# Designing a minibinder against a Polynucleobacter Smr/MutS family protein

The target is an Smr/MutS family protein from Polynucleobacter, or possibly a single domain of it. Its site spans two helices, an adjoining loop and a strand, mixing charged side chains with hydrophobic ones.

Target sequence: MPKEKTYLCLCLDCGGQRQLIGNCRLCDSAQTPEAITETLIFNMELGYPTIEEAIDKFESYLDAAYDAGFKSMVVIHGYGSSGSGGGIKQTMRRHLEGNYYLPKVGSYYFGEDLKVGNEAFEELLKARSSIKKNQSHFLGNAGTSVLLLG

Starting minibinder, 87 residues: QEARRRIYEFLRGRRMNPEDQLLGSLLNILDIEEEIRELERELRRNPEEAERLEREIRFARRDLRRARELAQSMADSIGVRVVLAPV

Structure prediction before any mutation:
Amino acid sequence: MPKEKTYLCLCLDCGGQRQLIGNCRLCDSAQTPEAITETLIFNMELGYPTIEEAIDKFESYLDAAYDAGFKSMVVIHGYGSSGSGGGIKQTMRRHLEGNYYLPKVGSYYFGEDLKVGNEAFEELLKARSSIKKNQSHFLGNAGTSVLLLG
Amino acid sequence: QEARRRIYEFLRGRRMNPEDQLLGSLLNILDIEEEIRELERELRRNPEEAERLEREIRFARRDLRRARELAQSMADSIGVRVVLAPV
């Protein structure tokens, strides 16, 4: 069976399920939606963006996810076989290490540091136990970073 | 730079400390400055990629300005004096 599309948010005006970004497509509400799951998976490489485009889109989604009440983000930035030599990953991680997103991003983890049985992964699960169901995206994966919102 | 990499790894275990957050922000400035130098070298070696490389250099220079403003703002908030060379 083909997988069905799953919406991540609820419109607070009409109660319909909706996408995170933009106005509600059912009632045109401009009100910030409410997250109905705790973790947003975000792929920075989708659509083959430039580094600037990927960062701009990520920052828009971070702000929206924070406002909607998401508790974490799994950011897929890749590790680059492209001509940029992994520039999206490099820039994303530089921003995290440079504290660009405080206070919205309280803690962050690099996917390759998250392994079953290690201290970093245990710390992550203690802080956000529900993220375990997304672990196939980030466990041991140098193309990802995990962000704790708030 | 391996020394900076080790400092970043240490800071991840201390990231909620405002002084350590500031140190990470200051190291980020150095990383961006080195990236700009590398892009400029790449542009000289690969003029056929000038459109892409010049775009990346412009982004990195704006990123440097943003990084310097963030570091200064963090230093001000905790009462630490930081002197950043003009760029």

Every structure and binding outcome here comes from computation, not from experiment.

The binder starts with three helices against the target. Helix 1 reaches target Glu97, Tyr108, Phe110 and Asp113, while helix 2 runs past target Arg94, Gly98 and Asn99. Helix 3 covers target Tyr100 and a patch around Ile51 and Ile55. Each mutant is made from, and compared with, the best design so far, called the working design. All changes are in the binder.

1. Y8F+R12L+I32V+F59N greatly reduces predicted binding. The mutant cannot be placed reliably on the target, so only the old contacts offer clues. Binder Tyr8 lies against target Glu97, and Ile32 against target Arg94. Binder Arg12 rests on target Tyr108 and Phe110 and forms a salt bridge with Asp113, while Phe59 sits among target Ile51, Glu52, Ile55 and Thr91. Leucine cannot supply that salt bridge, and asparagine lacks the ring's broad nonpolar surface, so either could contribute. The starting design is kept.

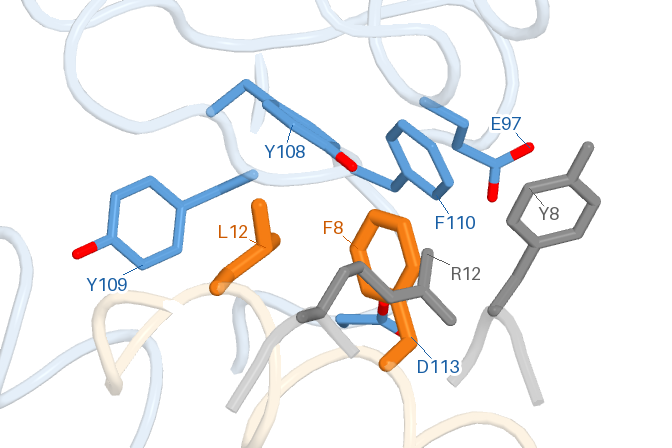
R12L and Y8F are overlaid on the starting pose, with old side chains gray, new ones orange, and target Glu97, Tyr108, Phe110 and Asp113 blue. Here and below, any dashes link polar atoms that lie close in one sampled model; the discussion ignores those that don't recur across predictions.

2. With G13R+M74F, predicted binding is improved. Binder Gly13 has no lasting contact, whereas arginine reaches target Glu123 to form a salt bridge. Binder Met74 only grazes target Asn99, but phenylalanine settles against both Asn99 and Leu102. The added charge pair and ring surface plausibly outweigh a lost hydrogen bond from binder Ser25 to the target Gly98 backbone, though their shares cannot be separated. Both changes enter the working design.

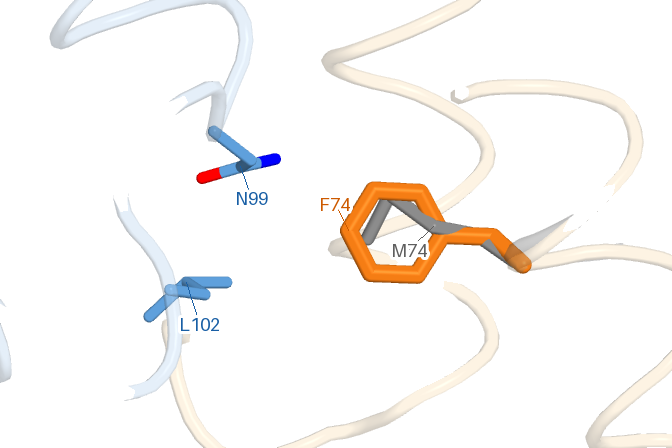
M74F is shown with target Asn99 and Leu102.

3. R5Y+F59K sharply reduces predicted binding, and no dependable complex emerges. Tyrosine removes the charge that pairs binder Arg5 with target Glu97. Lysine introduces a charge where binder Phe59 covers target Ile51 and Ile55, probably a poor match despite the nearby Glu52. Neither change is kept.

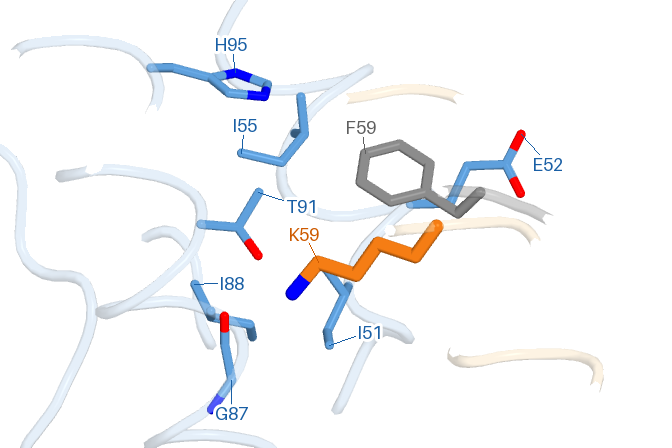
F59K is overlaid on the working design's pose beside target Ile51, Glu52, Ile55 and Thr91.

4. Q21H+E38R improves predicted binding. Binder His21 keeps glutamine's backbone hydrogen bond to target Asn99 and its contact with Leu102, and adds packing against Asn99, perhaps because a flat ring fits this loop well. Binder position 38 makes no stable contact before or after, and binder Glu35 loses its salt bridge to target Arg94. The contacts thus explain the gain only in part. Both changes are carried forward.

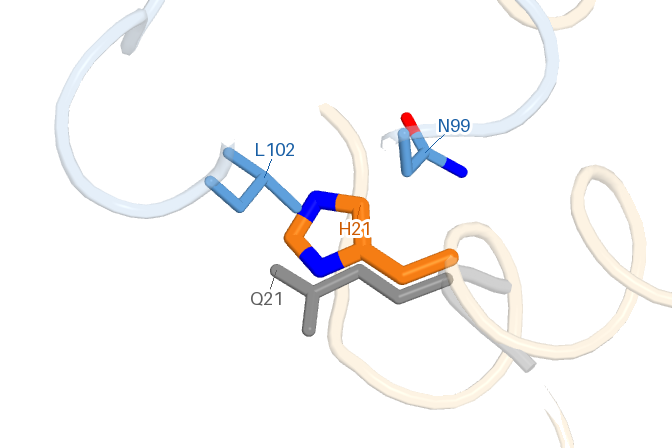
Q21H appears beside target Asn99 and Leu102.

5. After E35D+R62K+D63T+A67G, predicted binding is essentially unchanged. Binder Thr63 gives up aspartate's salt bridge to target Arg94 and its side-chain hydrogen bonds to His95 and Tyr100, but binder Asp35 now pairs with Arg94. Binder Lys62 holds target Glu52 while losing arginine's link to Asp56, and Gly67 trades packing on target Tyr100 for a backbone hydrogen bond. Gains and losses appear to balance, with one acidic group perhaps standing in for another. The working design stays as it is.

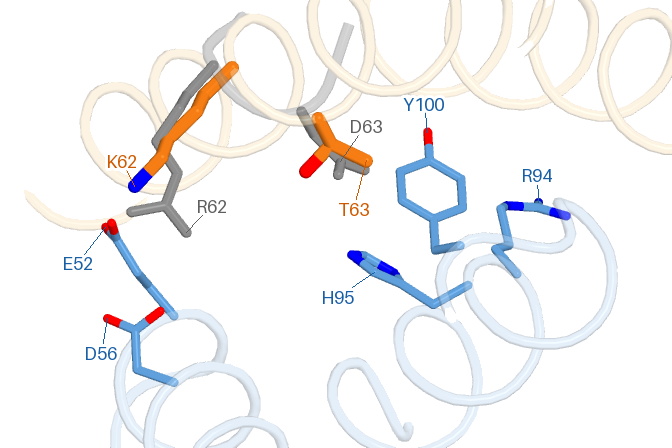
D63T and R62K are drawn with target Glu52, Asp56, Arg94, His95 and Tyr100.

6. Y8L+F59Q leaves predicted binding much reduced, with no trustworthy placement of the binder. Both changes remove aromatic rings, one from target Glu97 and the other from the patch around target Ile51 and Ile55. Glutamine, like asparagine and lysine earlier, offers a polar end to that largely nonpolar patch. This casts suspicion on binder position 59 without isolating it. The mutant is set aside.

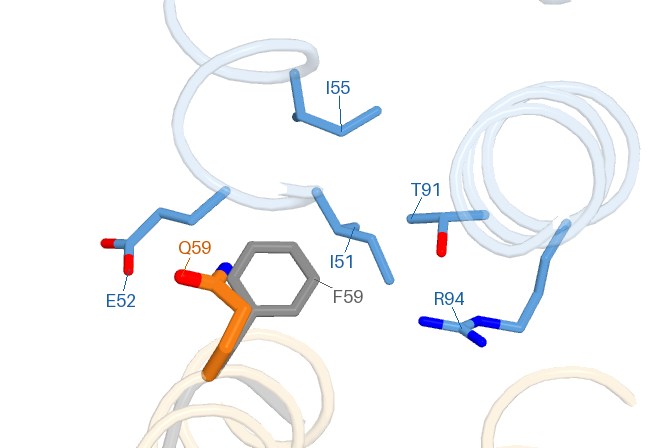
F59Q is superimposed on the working design's pose near target Ile51, Glu52, Ile55, Thr91 and Arg94.

7. For D20N+S25A+A60N+A67V, predicted binding is improved. Binder Ala60 has no regular partner, but the amide of Asn60 hydrogen-bonds to target Arg94, and binder Asn28 gains a bond to that residue's backbone. Binder Val67 meets target Tyr100 as alanine does, presumably with more nonpolar surface, although binder Asp63 loses its backbone bond to Tyr100. Binder positions 20 and 25 still only brush the target loop. All four changes join the working design.

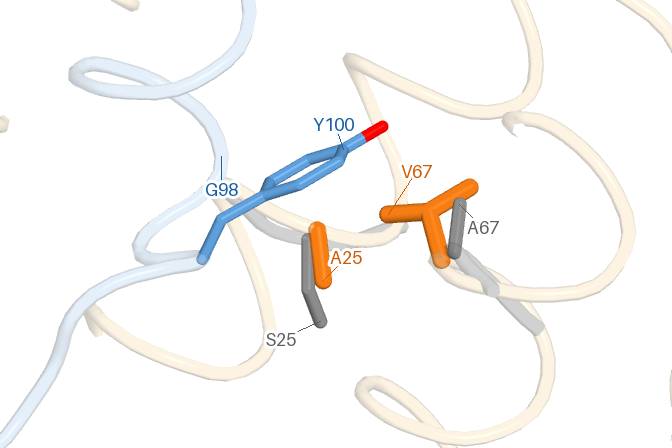
S25A and A67V are shown with target Gly98 and Tyr100.

8. L23I+E56D leaves predicted binding about the same. Neither leucine nor isoleucine at binder position 23 holds a target contact. Shortening binder Glu56 to aspartate keeps the charge but loosens its packing against target Ile51, which suggests that this contact contributes little. The changes are not adopted.

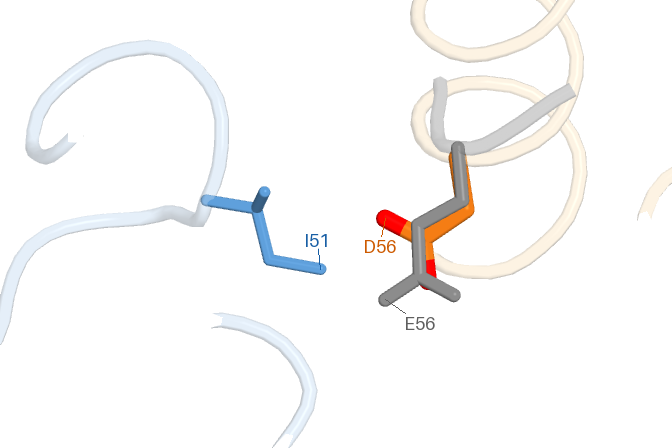
E56D is drawn next to target Ile51.

9. With A25T+V67A, predicted binding is reduced. The hydroxyl of binder Thr25 bonds to the target Gly98 backbone, which alanine's side chain cannot do, and binder Asp63 regains its backbone bond to target Tyr100. However, binder Ala67 presents a smaller side chain to Tyr100, Asn28 loses its hydrogen bond to that ring, and His21 and Arg55 lose packing against target Asn99 and Thr50, respectively. The new bonds apparently fail to repay these losses, and the working design is retained.

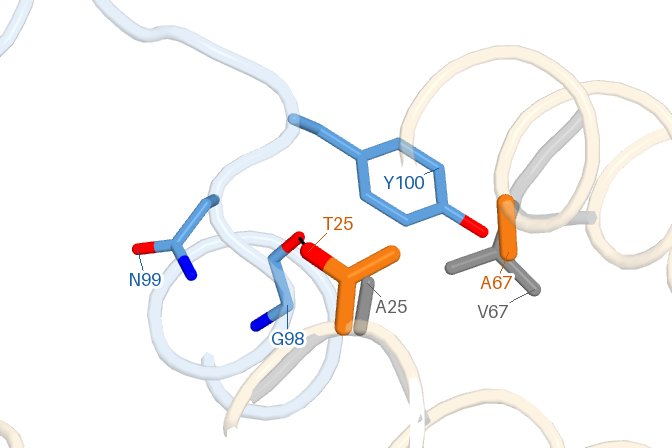
A25T and V67A appear with target Gly98, Asn99 and Tyr100.

10. D63K+V67F reduces predicted binding severely, and the binder's position becomes uncertain. In the working design, binder Asp63 pairs with target Arg94 and hydrogen-bonds to His95, so lysine would bring like charges together. Phenylalanine may also be too bulky for the space that binder Val67 fills against target Tyr100. Either could explain the result, and both are discarded.

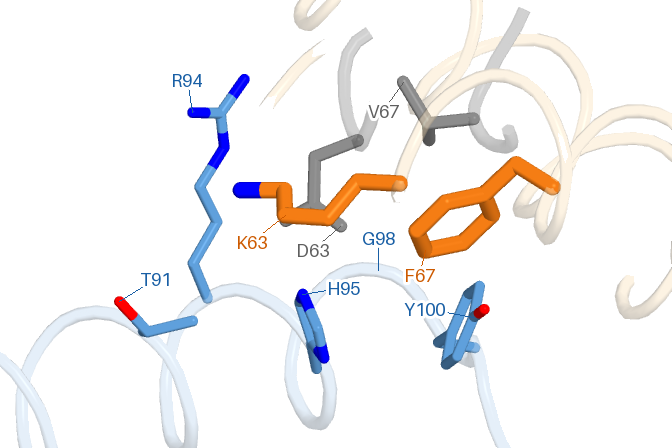
D63K and V67F are shown among target Thr91, Arg94, His95, Gly98 and Tyr100.

11. In H21L+E54R+L70S+F74N, predicted binding is greatly reduced. Binder Leu21 still touches target Asn99 but lacks histidine's backbone bond to it and contact with Leu102. Binder Ser70 no longer reaches target Tyr100, and Asn74 lets go of target Asn99 and Leu102. Binder position 54 stays out of contact. The likely cause is the uncovering of the target loop, as large hydrophobic side chains give way to smaller polar ones. None of the changes is kept.

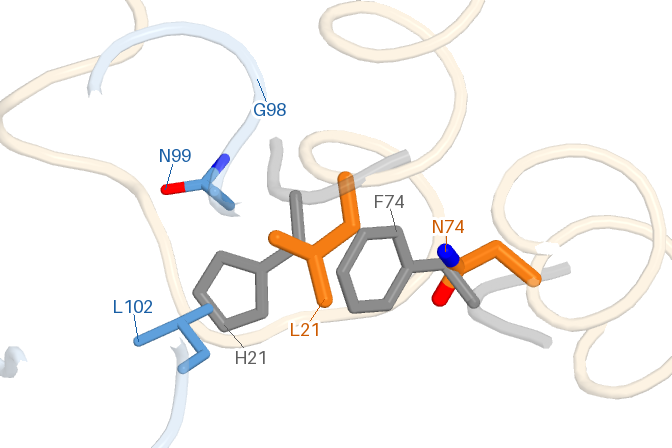
H21L and F74N are drawn beside target Gly98, Asn99 and Leu102.

12. M16D+L23I+I32T+Q72E improves predicted binding. Binder positions 16, 23 and 72 have no persistent target contact in either form, and Thr32 only skims target Arg94, against which isoleucine packs. Elsewhere, binder Asp63 regains its backbone bond to target Tyr100, Asn28 loses its bond to the same residue, and Arg62 loses packing against target Glu52. These contacts do not account for the improvement. The mutant becomes the working design.

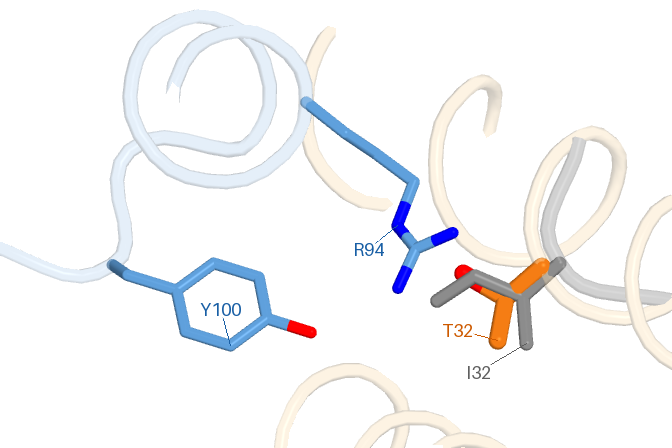
I32T is shown with target Arg94 and Tyr100.

13. R12I+V67M strongly reduces predicted binding. Binder Ile12 keeps contact with target Tyr108 but loses arginine's packing on Phe110 and salt bridge with Asp113. Nearby, binder Arg15 loses a hydrogen bond to target Asn99 and gains contact with Ser107. Binder Met67 extends to target Gly98 as well as Tyr100. A short, branched residue may cover the target strand poorly, or the longer methionine may disturb the fit at the loop. Both changes are dropped.

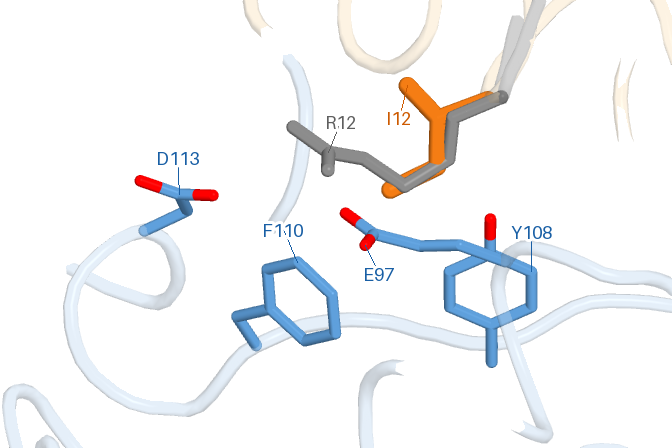
R12I appears with target Glu97, Tyr108, Phe110 and Asp113.

14. With R5Y+R12K+R15Q+N28Y, predicted binding is reduced by a wide margin. Binder Lys12 preserves arginine's contacts, but Tyr5 forfeits the salt bridge with target Glu97. Binder Gln15 lies against target Ser107 and Tyr108 without arginine's hydrogen bonds to Asn99 and the Val105 and Gly106 backbones. Binder Tyr28 bonds to target His95 instead of the Arg94 backbone, while binder Asn60 and Asp63 lose their polar links to Arg94, possibly displaced by the larger ring. The damage seems widely spread, and the working design stands.

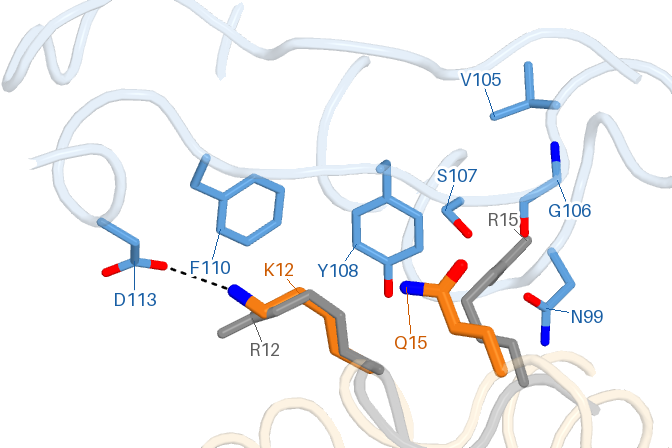
R15Q and R12K are drawn with target Asn99, Val105 through Tyr108, Phe110 and Asp113.

15. For R12Y+R55V, predicted binding is roughly unchanged. Binder Tyr12 gives up target Phe110 and Asp113 but lies along Ser107 and Tyr108 and hydrogen-bonds to the Tyr108 backbone. Binder Val55 loses arginine's contact with target Thr50. The salt bridge to target Asp113 therefore seems replaceable when a large side chain engages the strand in another way. Neither change is carried forward.

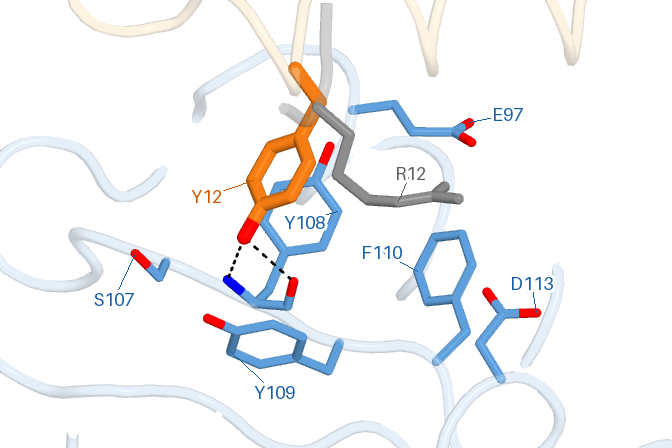
R12Y is shown beside target Glu97, Ser107, Tyr108, Phe110 and Asp113.

16. T32V+F59L+R62P+L70V greatly reduces predicted binding and yields no reliable complex. Proline cannot make binder Arg62's salt bridges to target Glu52 and Asp56, and it may distort helix 3. Binder Leu59 and Val70 remain hydrophobic but offer less surface to the target's Ile51 patch and Tyr100, respectively. Binder Thr32 has little contact to lose. With proline present, the result cannot show whether leucine could replace Phe59. The mutant is rejected.

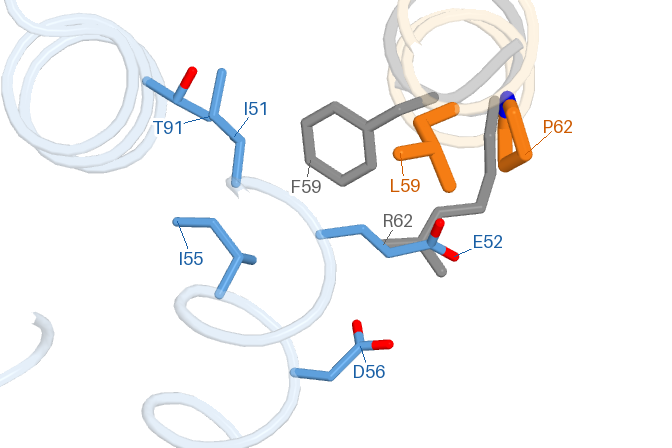
F59L and R62P are overlaid on the working design's pose near target Ile51, Glu52, Ile55, Asp56 and Thr91.

The best design overall is mutant 12, whose predicted binding is greatly improved over the start. It accumulates G13R+M74F, Q21H+E38R, D20N+S25A+A60N+A67V and M16D+L23I+I32T+Q72E, and its interface is modelled with confidence.

Final sequence: QEARRRIYEFLRRRRDNPENHLIGALLNILDTEEEIRRLERELRRNPEEAERLEREIRFNRRDLRRVRELAESFADSIGVRVVLAPV

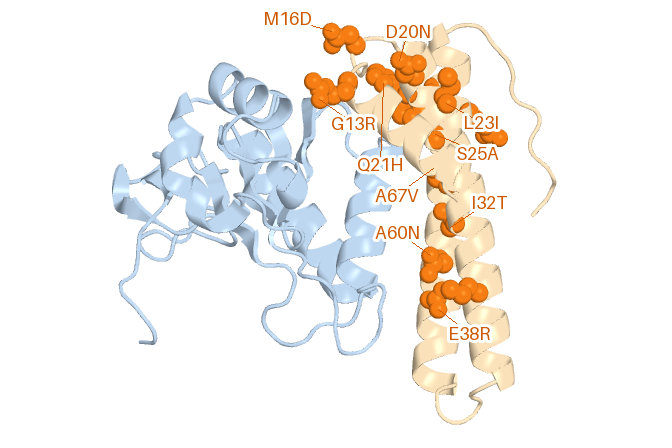
The whole final complex has the target in pale blue and the binder in pale orange, with side chains that differ from the start as orange spheres.

The predictions favor a binder that covers the target's nonpolar surfaces with helix 3. This means phenylalanine at binder position 59 against target Ile51 and Ile55, a compact valine at 67 and leucine at 70 against target Tyr100, and phenylalanine at 74 against target Asn99 and Leu102, joined there by binder His21. Because every mutant combines changes, these preferences for individual positions remain inferences.

Around that core, the predictions favor complementary polar groups. Target Arg94 is met by an acidic residue, here binder Asp63, with hydrogen bonds from binder Asn28 and Asn60. Binder arginines at 5, 13, 62 and 66 pair with target Glu97, Glu123, Glu52 and Glu59, respectively, and binder Arg15 bonds to the target backbone. Binder position 12 appears to suit a large side chain able to both pack and make a polar contact, such as arginine or tyrosine. The features to avoid, each seen in mutants with much reduced predicted binding, are polar residues at binder positions 59, 70 and 74, branched aliphatic residues at 12, loss of arginine at 5 or 15, a positive charge at 63, bulky residues at 28 or 67, and proline within helix 3.